# An antibody interface with a Rieske domain, mutation by mutation

The starting design is an antibody Fv set against a Rieske (2Fe-2S) domain protein from Ignavibacterium. Its heavy chain sits mainly on the target's loops, while its light chain reaches across to the strands. All structures and binding outcomes described here are computed, and nothing has been measured.

Target sequence: MNRKQFLKIFLSSFGLFVIYLWGRLTKNISDYNFRKQSVVLPNDFSNGVTLQKDFIIIKNGDKLKIFSSRCSHLGCRINTVNQNIFTCPCHGSQFDLNGNPIKGPAAKSLTELKFKMDSKQNQIIIFS

Starting design: VH: EVQLVQSGAEVKKPGASVKVSCKASGYTFTDSIIHWVRQAPGQGLEWIGYIVPRYGKTTYRRKFQGRVTMTADTSTSTVYMELSSLRSEDTAVYYCARKDILSSRNALDYWGQGTLVTVSS VL: DVQVTQSPSSLSASVGDRVTITCRSSQSPSESNPFFNLSWYLHKPGKAPQLLIYEASTRASGVPDRFSGSGSGTDFTLTISSLQPEDFATYYCQQQWGSTPTFGQGTKVEIK

Computed backbone of the complex, before any changes:
Amino acid sequence: MNRKQFLKIFLSSFGLFVIYLWGRLTKNISDYNFRKQSVVLPNDFSNGVTLQKDFIIIKNGDKLKIFSSRCSHLGCRINTVNQNIFTCPCHGSQFDLNGNPIKGPAAKSLTELKFKMDSKQNQIIIFS
Amino acid sequence: EVQLVQSGAEVKKPGASVKVSCKASGYTFTDSIIHWVRQAPGQGLEWIGYIVPRYGKTTYRRKFQGRVTMTADTSTSTVYMELSSLRSEDTAVYYCARKDILSSRNALDYWGQGTLVTVSS
Amino acid sequence: DVQVTQSPSSLSASVGDRVTITCRSSQSPSESNPFFNLSWYLHKPGKAPQLLIYEASTRASGVPDRFSGSGSGTDFTLTISSLQPEDFATYYCQQQWGSTPTFGQGTKVEIK
């Protein structure tokens, strides 16, 4: 009788511990795959627009927006901003600071990229 | 003072078209994107599309593609939204709203007073 | 498409009460907050909607200090610290990803 109660509590506790370990393991695997698909940059951008090779980074205090620098028309690299308007050099498509197409031929918004702030390392992790 | 003033209420039969106007004042008209949003009775806000008056570029929600046409007249600082093949489900208050093209804000900062469109047989 | 859900759908409150409205986006919460394009609007019947908060936490011009926004990832909150008679209205959150703004279904704040 006491042995059955002990065994029952032990098996339940062991099951909960295994679930905990599986949760930890799946998180670790997810984090590893996540980092393989990302670009890491220092978090040292000035307020305003920063044009990099693959990214358009827009900072306003603590707030960031990150777009792919690829035009939504044919994928040309956007390399020009003037008066807060992005211009694609290939066919003259234009976009506002939120990536909305305001002048054709592009019909779709710029791709907004997900990112994560790593304040411990002072880094921005950008996922594409 | 920024203002968006819309045309008056309309009553239409199913199958007809309606054209709602939105006249802008108090800012440089070509420095904006004008959005159209509607609210059916008892429902929330539903986005229809936008027009960029500077270039005449339009973007429509897929649901309205083929039934909606937006135009802008820069000489009168007025945008128009025409909705065709009206159904009773199109009964709603229609709003125009402004987004500043030069701002990093992705928000509709000024709205028209609304235009009630009633579609009834 | 991004789905935006508000809660509660309605509430009753008295002048002076603290009111909290939440807005939840359907985007994944675990990886990012790149979709920080969340706005709050106030709407009274027969009136134009009014922008209250943009970029999740920044008050629009002329909006009283009692209105504040907060949140990150997929969870956002509008707080009215001391409700005033003019604050009885329906409140909408709005998020934009790509070219399509998406509104929450609204939260009606009624006088008790």
């Amino acid at each position: 009788m006491n042995r059955k109660q002990f065994l029952k509590i032990f098996l339940s506790s062991f099951g909960l511990f295994v679930i905990y370990l599986w949760g930890r393991l799946t998180k670790n695997i997810s984090d590893y795959n996540f980092r393989k698909q990302s670009v890491v940059l220092p978090n040292d951008f000035s307020n305003g627009v920063t044009l990099q090779k693959d990214f358009i980074i827009i900072k306003n205090g603590d707030k960031l927006k990150i777009f792919s620098s690829r035009c939504s028309h044919l994928g040309c690299r956007i390399n020009t901003v003037n008066q807060n308007i992005f211009t694609c050099p290939c066919h003259g498509s234009q976009f506002d600071l939120n990536g909305n197409p305001i002048k054709g031929p592009a019909a779709k918004s710029l791709t907004e990229l997900k990112f994560k702030m790593d304040s411990k390392q002072n880094q921005i992790i950008i996922f594409s | 003072e920024v203002q968006l003033v819309q045309s008056g209420a309309e009553v239409k039969k199913p199958g007809a078209s309606v054209k709602v106007s939105c006249k802008a004042s108090g800012y440089t008209f070509t420095d904006s994107i004008i959005h159209w949003v509607r609210q059916a009775p008892g429902q929330g806000l539903e986005w229809i599309g936008y027009i960029v008056p500077r270039y005449g570029k339009t973007t429509y929600r897929r649901k309205f593609q083929g039934r909606v046409t937006m135009t802008a007249d820069t000489s009168t600082s007025t945008v128009y939204m025409e909705l065709s093949s009206l159904r009773s489900e199109d009964t709603a208050v229609y709003y125009c709203a402004r987004k500043d093209i030069l701002s990093s804000r992705n928000a509709l900062d000024y709205w028209g007073q609304g235009t009630l469109v009633t579609v009834s047989s | 498409d991004v789905q935006v859900t508000q809660s509660p759908s309605s509430l009753s409150a008295s002048v002076g009460d603290r009111v909290t409205i939440t807005c939840r986006s359907s985007q994944s919460p675990s990886e990012s907050n790149p979709f920080f394009n969340l706005s709050w609007y106030l709407h009274k019947p027969g009136k134009a909607p009014q922008l209250l908060i943009y970029e999740a936490s920044t008050r629009a011009s002329g909006v009283p200090d009692r209105f504040s926004g907060s949140g990150s990832g997929t969870d956002f909150t509008l707080t009215i610290s001391s409700l005033q008679p003019e604050d009885f209205a329906t409140y909408y959150c709005q998020q934009q990803w790509g070219s399509t703004p998406t509104f929450g279904q609204g939260t009606k704040v009624e006088i008790k």

Residues are numbered sequentially along each chain, not by an antibody scheme. The prefixes H: and L: mark the binder's heavy and light chains, and residues without a prefix belong to the target.

At the outset, H:Ile33, H:Val52 and H:Ile101 gather around the target's Ile102, with H:Tyr50, H:Tyr55 and H:Lys57 lining the same loop. In CDR-H3, H:Lys99 forms a salt bridge with Asp96, H:Leu102 meets Asn84 and Ile85, and H:Ser104 and H:Asn106 lie against Asn98. The light chain contacts Lys63, Lys65, Asn100 and the region around Phe115. Each variant is compared with its parent, the best design so far.

## CDR-H3 and the light-chain loops

What happens with glutamate in place of H:Ser104?

Prediction: The variant underperforms its parent by a wide margin in silico. The serine rests against Leu97 and hydrogen-bonds to Asn98 through its backbone. With glutamate, the complex cannot be modelled reliably, so its contacts are unknown. A larger, negatively charged side chain may fit poorly against this loop.

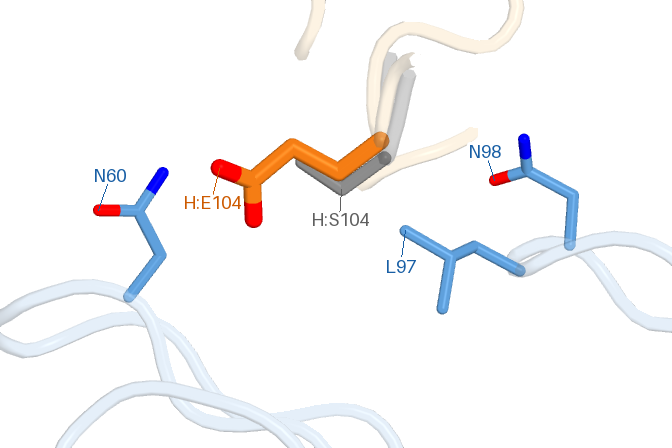
Glutamate in place of H:Ser104, with the old side chain in gray, the new one in orange and the target's Asn60, Leu97 and Asn98 in blue. The close-ups each come from a single predicted structure, whose polar contacts are dashed; the text follows the consensus of the predictions, so the two can differ.

How does CDR-L3 respond to proline in place of L:Gly98?

Prediction: Modelled binding is essentially unchanged, and the parent stays. Glycine only grazes Asn100 and Ser109, and proline grazes Ser109 alone. Proline restricts the backbone far more than glycine does, so this position seems to need little flexibility.

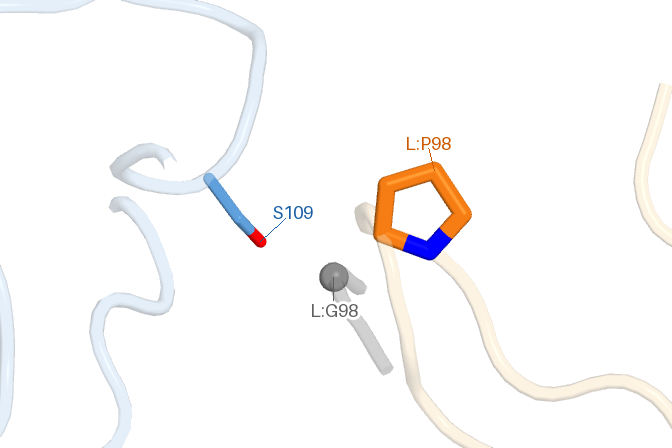
Proline in place of L:Gly98, beside the target's Ser109.

What does glycine in place of L:Glu31 do?

Prediction: The variant performs about as well as the parent in silico and is not carried forward. Glutamate has faint contact with Lys114, Phe115 and Lys116, and glycine with Lys114 only. Despite the nearby lysines, the acidic side chain appears to contribute little. The salt bridge between H:Lys99 and Asp96 also disappears, with no evident net cost.

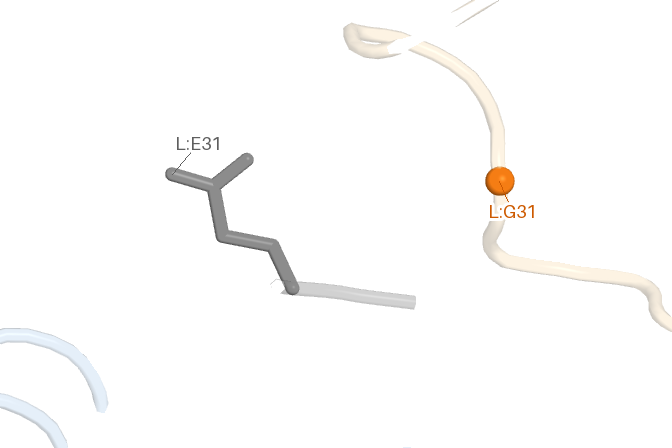
Glycine in place of L:Glu31, with the parent superimposed on the variant's pose.

What follows from aspartate in place of H:Ser104 together with valine in place of L:Pro34?

Prediction: The pair is predicted to weaken binding greatly and is dropped. In the parent, the serine meets Leu97 and Asn98, whereas the proline has no consistent target contact. The variant has no trustworthy placement. The earlier glutamate result suggests that an acid at H:Ser104 is the problem, but the valine could contribute too.

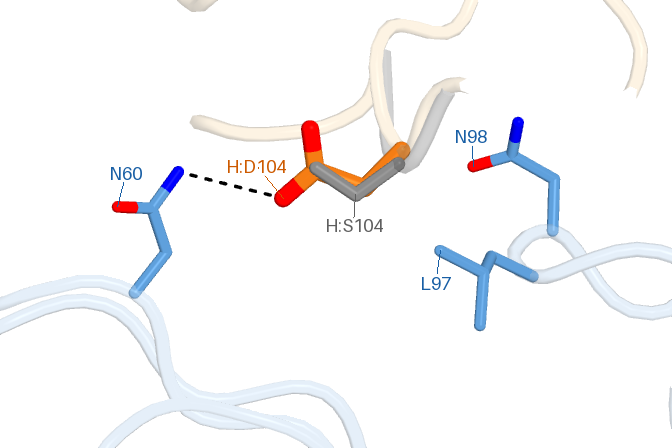
Aspartate in place of H:Ser104, with the target's Asn60, Leu97 and Asn98.

One residue earlier in CDR-H3, what is the effect of glycine in place of H:Ser103?

Prediction: Computed binding is sharply reduced, so the serine stays. It only brushes Leu97 and Asn98, and the variant's binding geometry is uncertain, so contacts do not explain the loss. Glycine may make the loop too flexible to hold its shape.

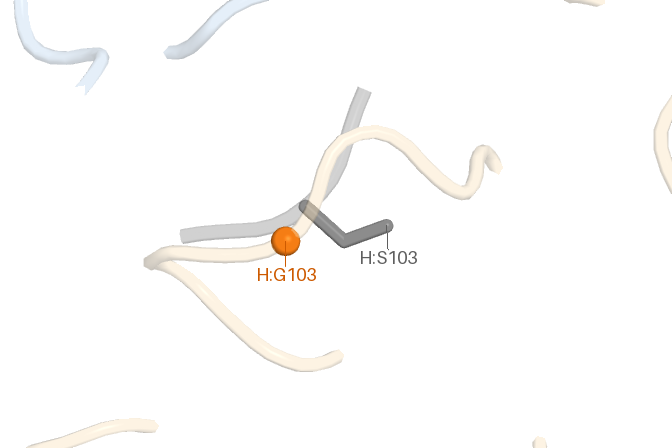
Glycine in place of H:Ser103.

How does the design fare with isoleucine in place of L:Phe35?

Prediction: There is little change in predicted binding, and the parent is retained. Phenylalanine has no persistent target contact here, while isoleucine leans on Lys63. A backbone hydrogen bond also appears between L:Glu31 and Phe115. Added contacts do not necessarily make a better design.

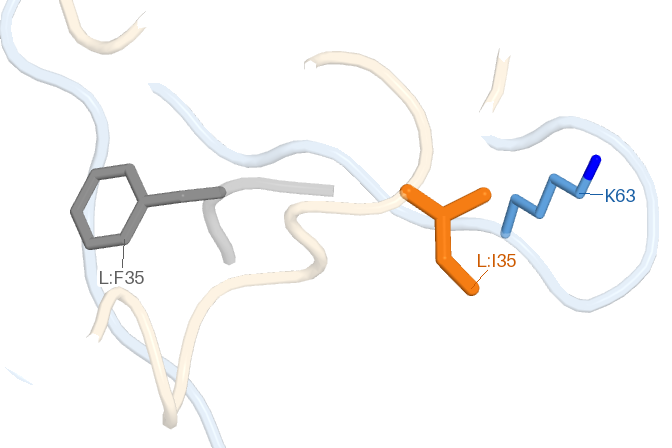
Isoleucine in place of L:Phe35 near the target's Lys63, with the parent overlaid on the variant's pose.

## CDR-H2 and CDR-L1

What comes of leucine in place of H:Tyr55?

Prediction: The mutation is expected to weaken binding severely and is set aside. Tyrosine hydrogen-bonds to Gln94 and lies against Lys103. No dependable complex emerges with leucine, which has neither a hydroxyl for the bond nor a flat ring for the lysine to rest on. Either loss could matter.

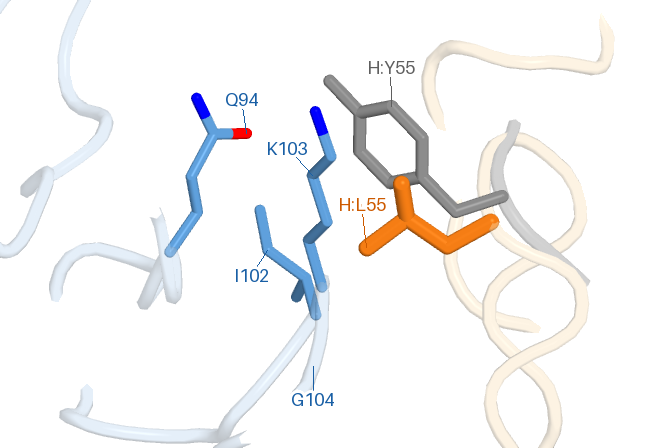
Leucine in place of H:Tyr55, overlaid on the parent's pose with the target's Gln94, Ile102, Lys103 and Gly104.

What happens with serine in place of L:Pro34?

Prediction: Modelled binding is improved, and this variant becomes the parent. Where proline has no lasting contact, serine lightly touches Lys63, Leu64 and Phe115. Such slight contacts hardly explain the gain, but removing proline's constraint may let CDR-L1 settle against the target's strands. The earlier valine does not test this idea, because it comes with a second mutation.

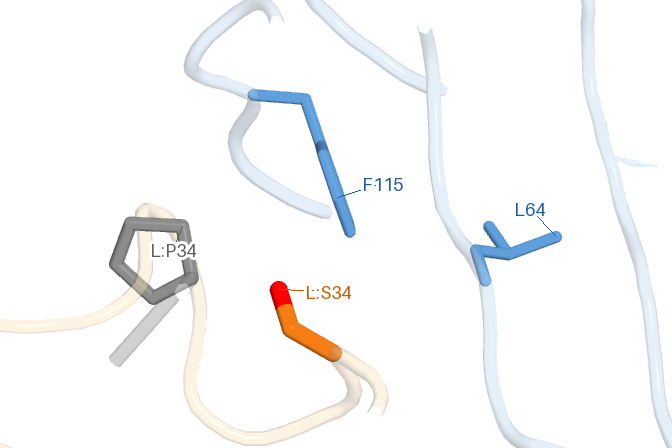
Serine in place of L:Pro34 near the target's Leu64 and Phe115, with the previous parent overlaid on the new pose.

What is the effect of tyrosine in place of H:Arg54?

Prediction: In silico, the variant falls far below the parent, so arginine remains. The arginine merely skims Ile85, and the variant cannot be placed with confidence. The contacts leave this result unexplained.

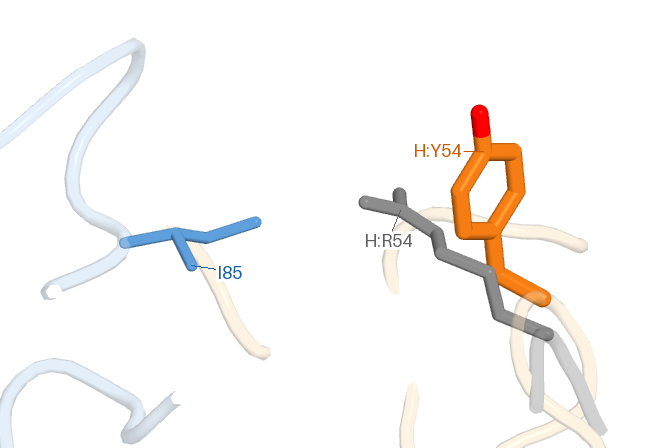
Tyrosine in place of H:Arg54, beside the target's Ile85.

With L:Ser34 now next door, what does proline in place of L:Phe35 do?

Prediction: Computed binding is greatly reduced, and the mutation is discarded. In this parent, unlike the starting design, the phenylalanine sits against Lys63, Leu64 and Lys65. The variant's pose is unresolved. Proline removes both the aromatic ring and the backbone NH, and it may bend the loop away from that strand. Isoleucine, tolerated in the earlier parent, keeps the NH and a sizeable nonpolar side chain.

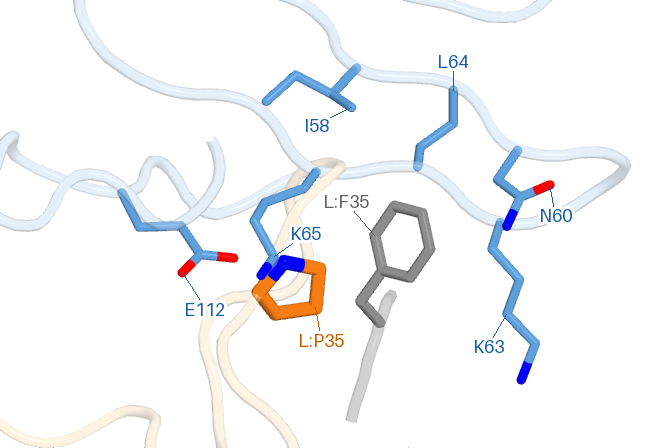
Proline in place of L:Phe35, overlaid on the parent's pose with target residues including Lys63, Leu64 and Lys65.

## The target loop from Asn98 to Gly104

How does aspartate in place of H:Asn106 affect the design?

Prediction: The variant strongly underperforms in silico and is not kept. Asparagine nestles against Asn98, while aspartate yields no reliable bound arrangement. The two side chains are nearly the same shape, which points to the new charge or the lost hydrogen-bond donor as the cause.

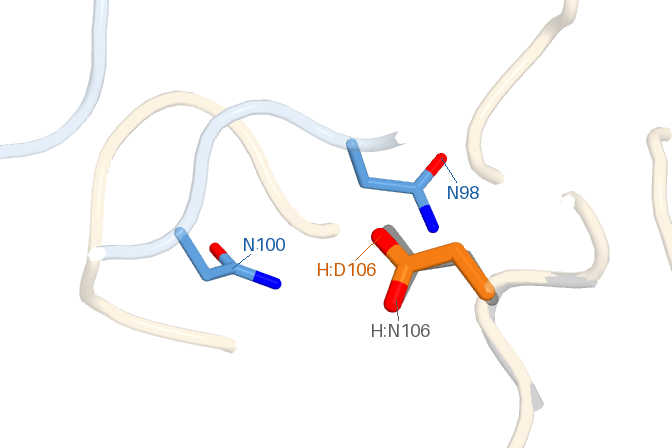
Aspartate in place of H:Asn106, with the target's Asn98 and Asn100.

What comes of phenylalanine in place of H:Lys57?

Prediction: The mutation is predicted to strengthen binding and joins L:Ser34 in the parent. Lysine lies along Pro101, Ile102 and Lys103 and hydrogen-bonds to the backbone of Ala106. Phenylalanine gives up that bond but keeps the packing and extends it to Gly104. A broad ring probably covers this stretch better, and removing a positive charge beside Lys103 may also help.

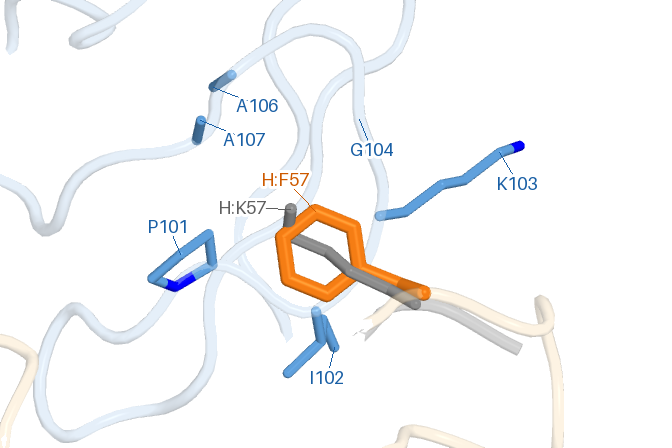
Phenylalanine in place of H:Lys57, with the target's Pro101 through Gly104, Ala106 and Ala107.

What follows from asparagine in place of H:Arg105 together with glutamate in place of L:Trp97?

Prediction: The variant outperforms the parent in silico, and both mutations are carried forward. Arginine only grazes Asn98, whereas the new asparagine hydrogen-bonds to it through its own backbone. Tryptophan has marginal contact with Glu112 in the parent, and its replacement has no stable target contact.

Elsewhere, H:Ser103 gains a backbone hydrogen bond to Asn98 and H:Asn106 gains a hydrogen bond to Asn100, while L:Asn37 loses its bond to Lys65. This suggests a better-seated CDR-H3, although neither mutation can be credited alone.

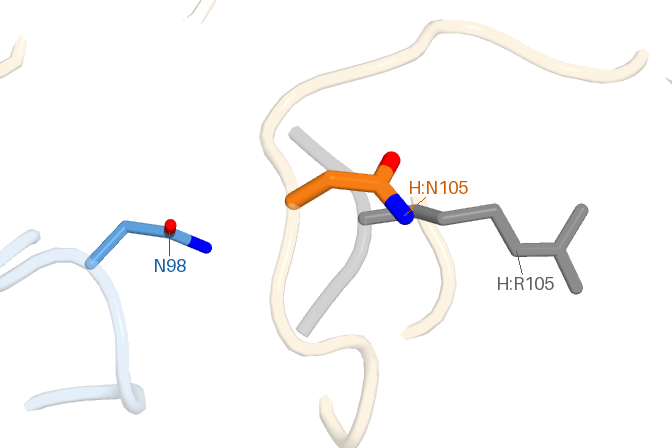
Asparagine in place of H:Arg105, beside the target's Asn98.

How does the design respond to isoleucine in place of H:Val52?

Prediction: Modelled binding drops steeply, so valine stays. It presses against Ile102, and the variant gives no credible pose for comparison. Isoleucine is similarly nonpolar and just one carbon larger, so the cluster around Ile102 may have no room to spare here.

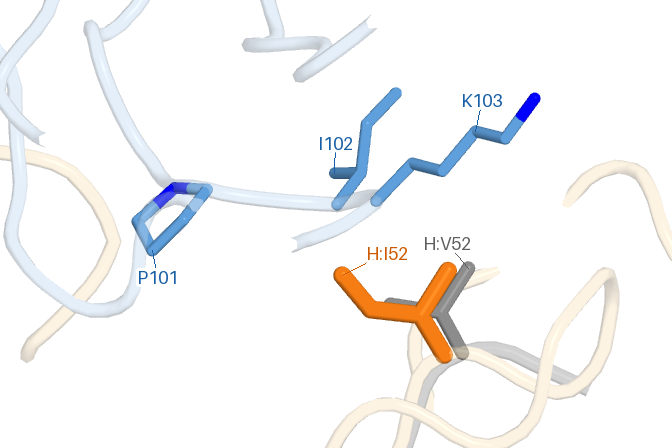
Isoleucine in place of H:Val52, overlaid on the parent's pose with the target's Pro101, Ile102 and Lys103.

What happens with leucine in place of H:Asn106 and aspartate in place of L:Asn33?

Prediction: Together they are expected to weaken binding substantially, and neither is kept. Leucine rests on Leu97 and Asn98 but lacks asparagine's hydrogen bond to Asn100. The backbone bonds from H:Ser103 and H:Asn105 to Asn98 vanish too. In the light chain, L:Asn33 pairs backbone to backbone with Leu64, whereas aspartate holds no regular contact.

Regained hydrogen bonds from L:Asn37 to Lys65 and from L:Ser99 to Ser109 evidently do not compensate. Both mutated sites lose bonds, so either mutation or both could be responsible.

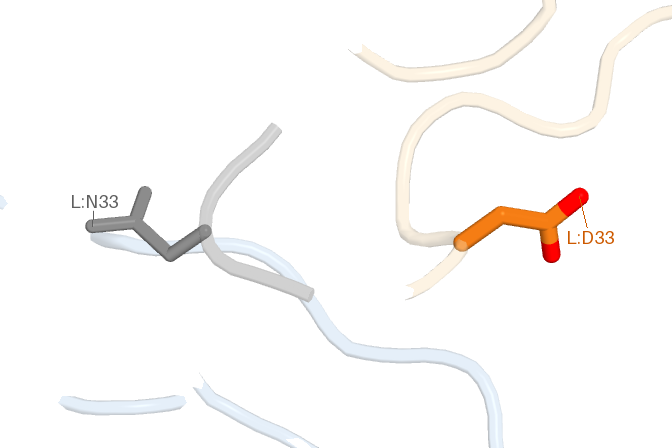
Aspartate in place of L:Asn33, with the parent superimposed on the variant's pose.

## The whole interface

The best design carries serine in place of L:Pro34, phenylalanine in place of H:Lys57, asparagine in place of H:Arg105 and glutamate in place of L:Trp97. It far outperforms the starting design in silico, and its interface is predicted with confidence.

Final design: VH: EVQLVQSGAEVKKPGASVKVSCKASGYTFTDSIIHWVRQAPGQGLEWIGYIVPRYGFTTYRRKFQGRVTMTADTSTSTVYMELSSLRSEDTAVYYCARKDILSSNNALDYWGQGTLVTVSS VL: DVQVTQSPSSLSASVGDRVTITCRSSQSPSESNSFFNLSWYLHKPGKAPQLLIYEASTRASGVPDRFSGSGSGTDFTLTISSLQPEDFATYYCQQQEGSTPTFGQGTKVEIK

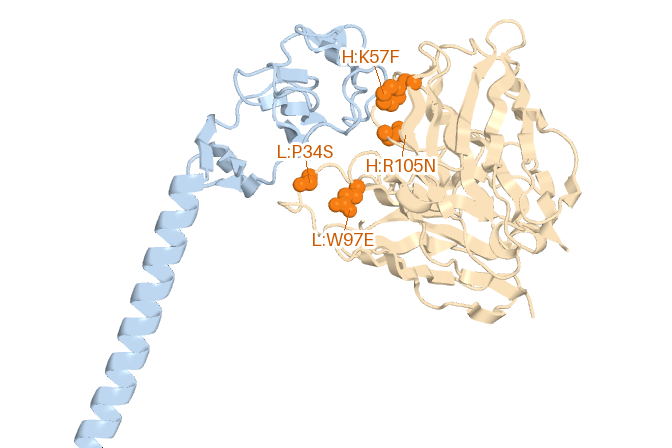
The final complex, with the target in pale blue, the binder in pale orange and the side chains that differ from the start as orange spheres.

The predictions favor a close-fitting nonpolar cluster around Ile102, built from H:Ile33, H:Val52 and H:Ile101. Aromatic residues suit its flanks: H:Tyr50 bonds to the backbone of Pro101, H:Tyr55 bonds to Gln94, and H:Phe57 covers Pro101 through Gly104.

Around Asn98 and Asn100, they favor small, neutral, polar residues. H:Ser103 and H:Asn105 offer backbone hydrogen bonds on either side of H:Ser104, and H:Asn106 joins L:Gln96 in bonding to Asn100. Nearby, H:Lys99 still pairs with Asp96, and H:Leu102 rests on Ile85. Along Lys63 to Lys65, the favored CDR-L1 has serine at position 34, with L:Asn33 and L:Phe35 pairing with the backbone of Leu64.

The predictions argue against acids at H:Ser104 or H:Asn106, glycine at H:Ser103 and proline at L:Phe35. They also disfavor extra bulk at H:Val52, leucine at H:Tyr55 and tyrosine at H:Arg54, even though that arginine scarcely meets the target.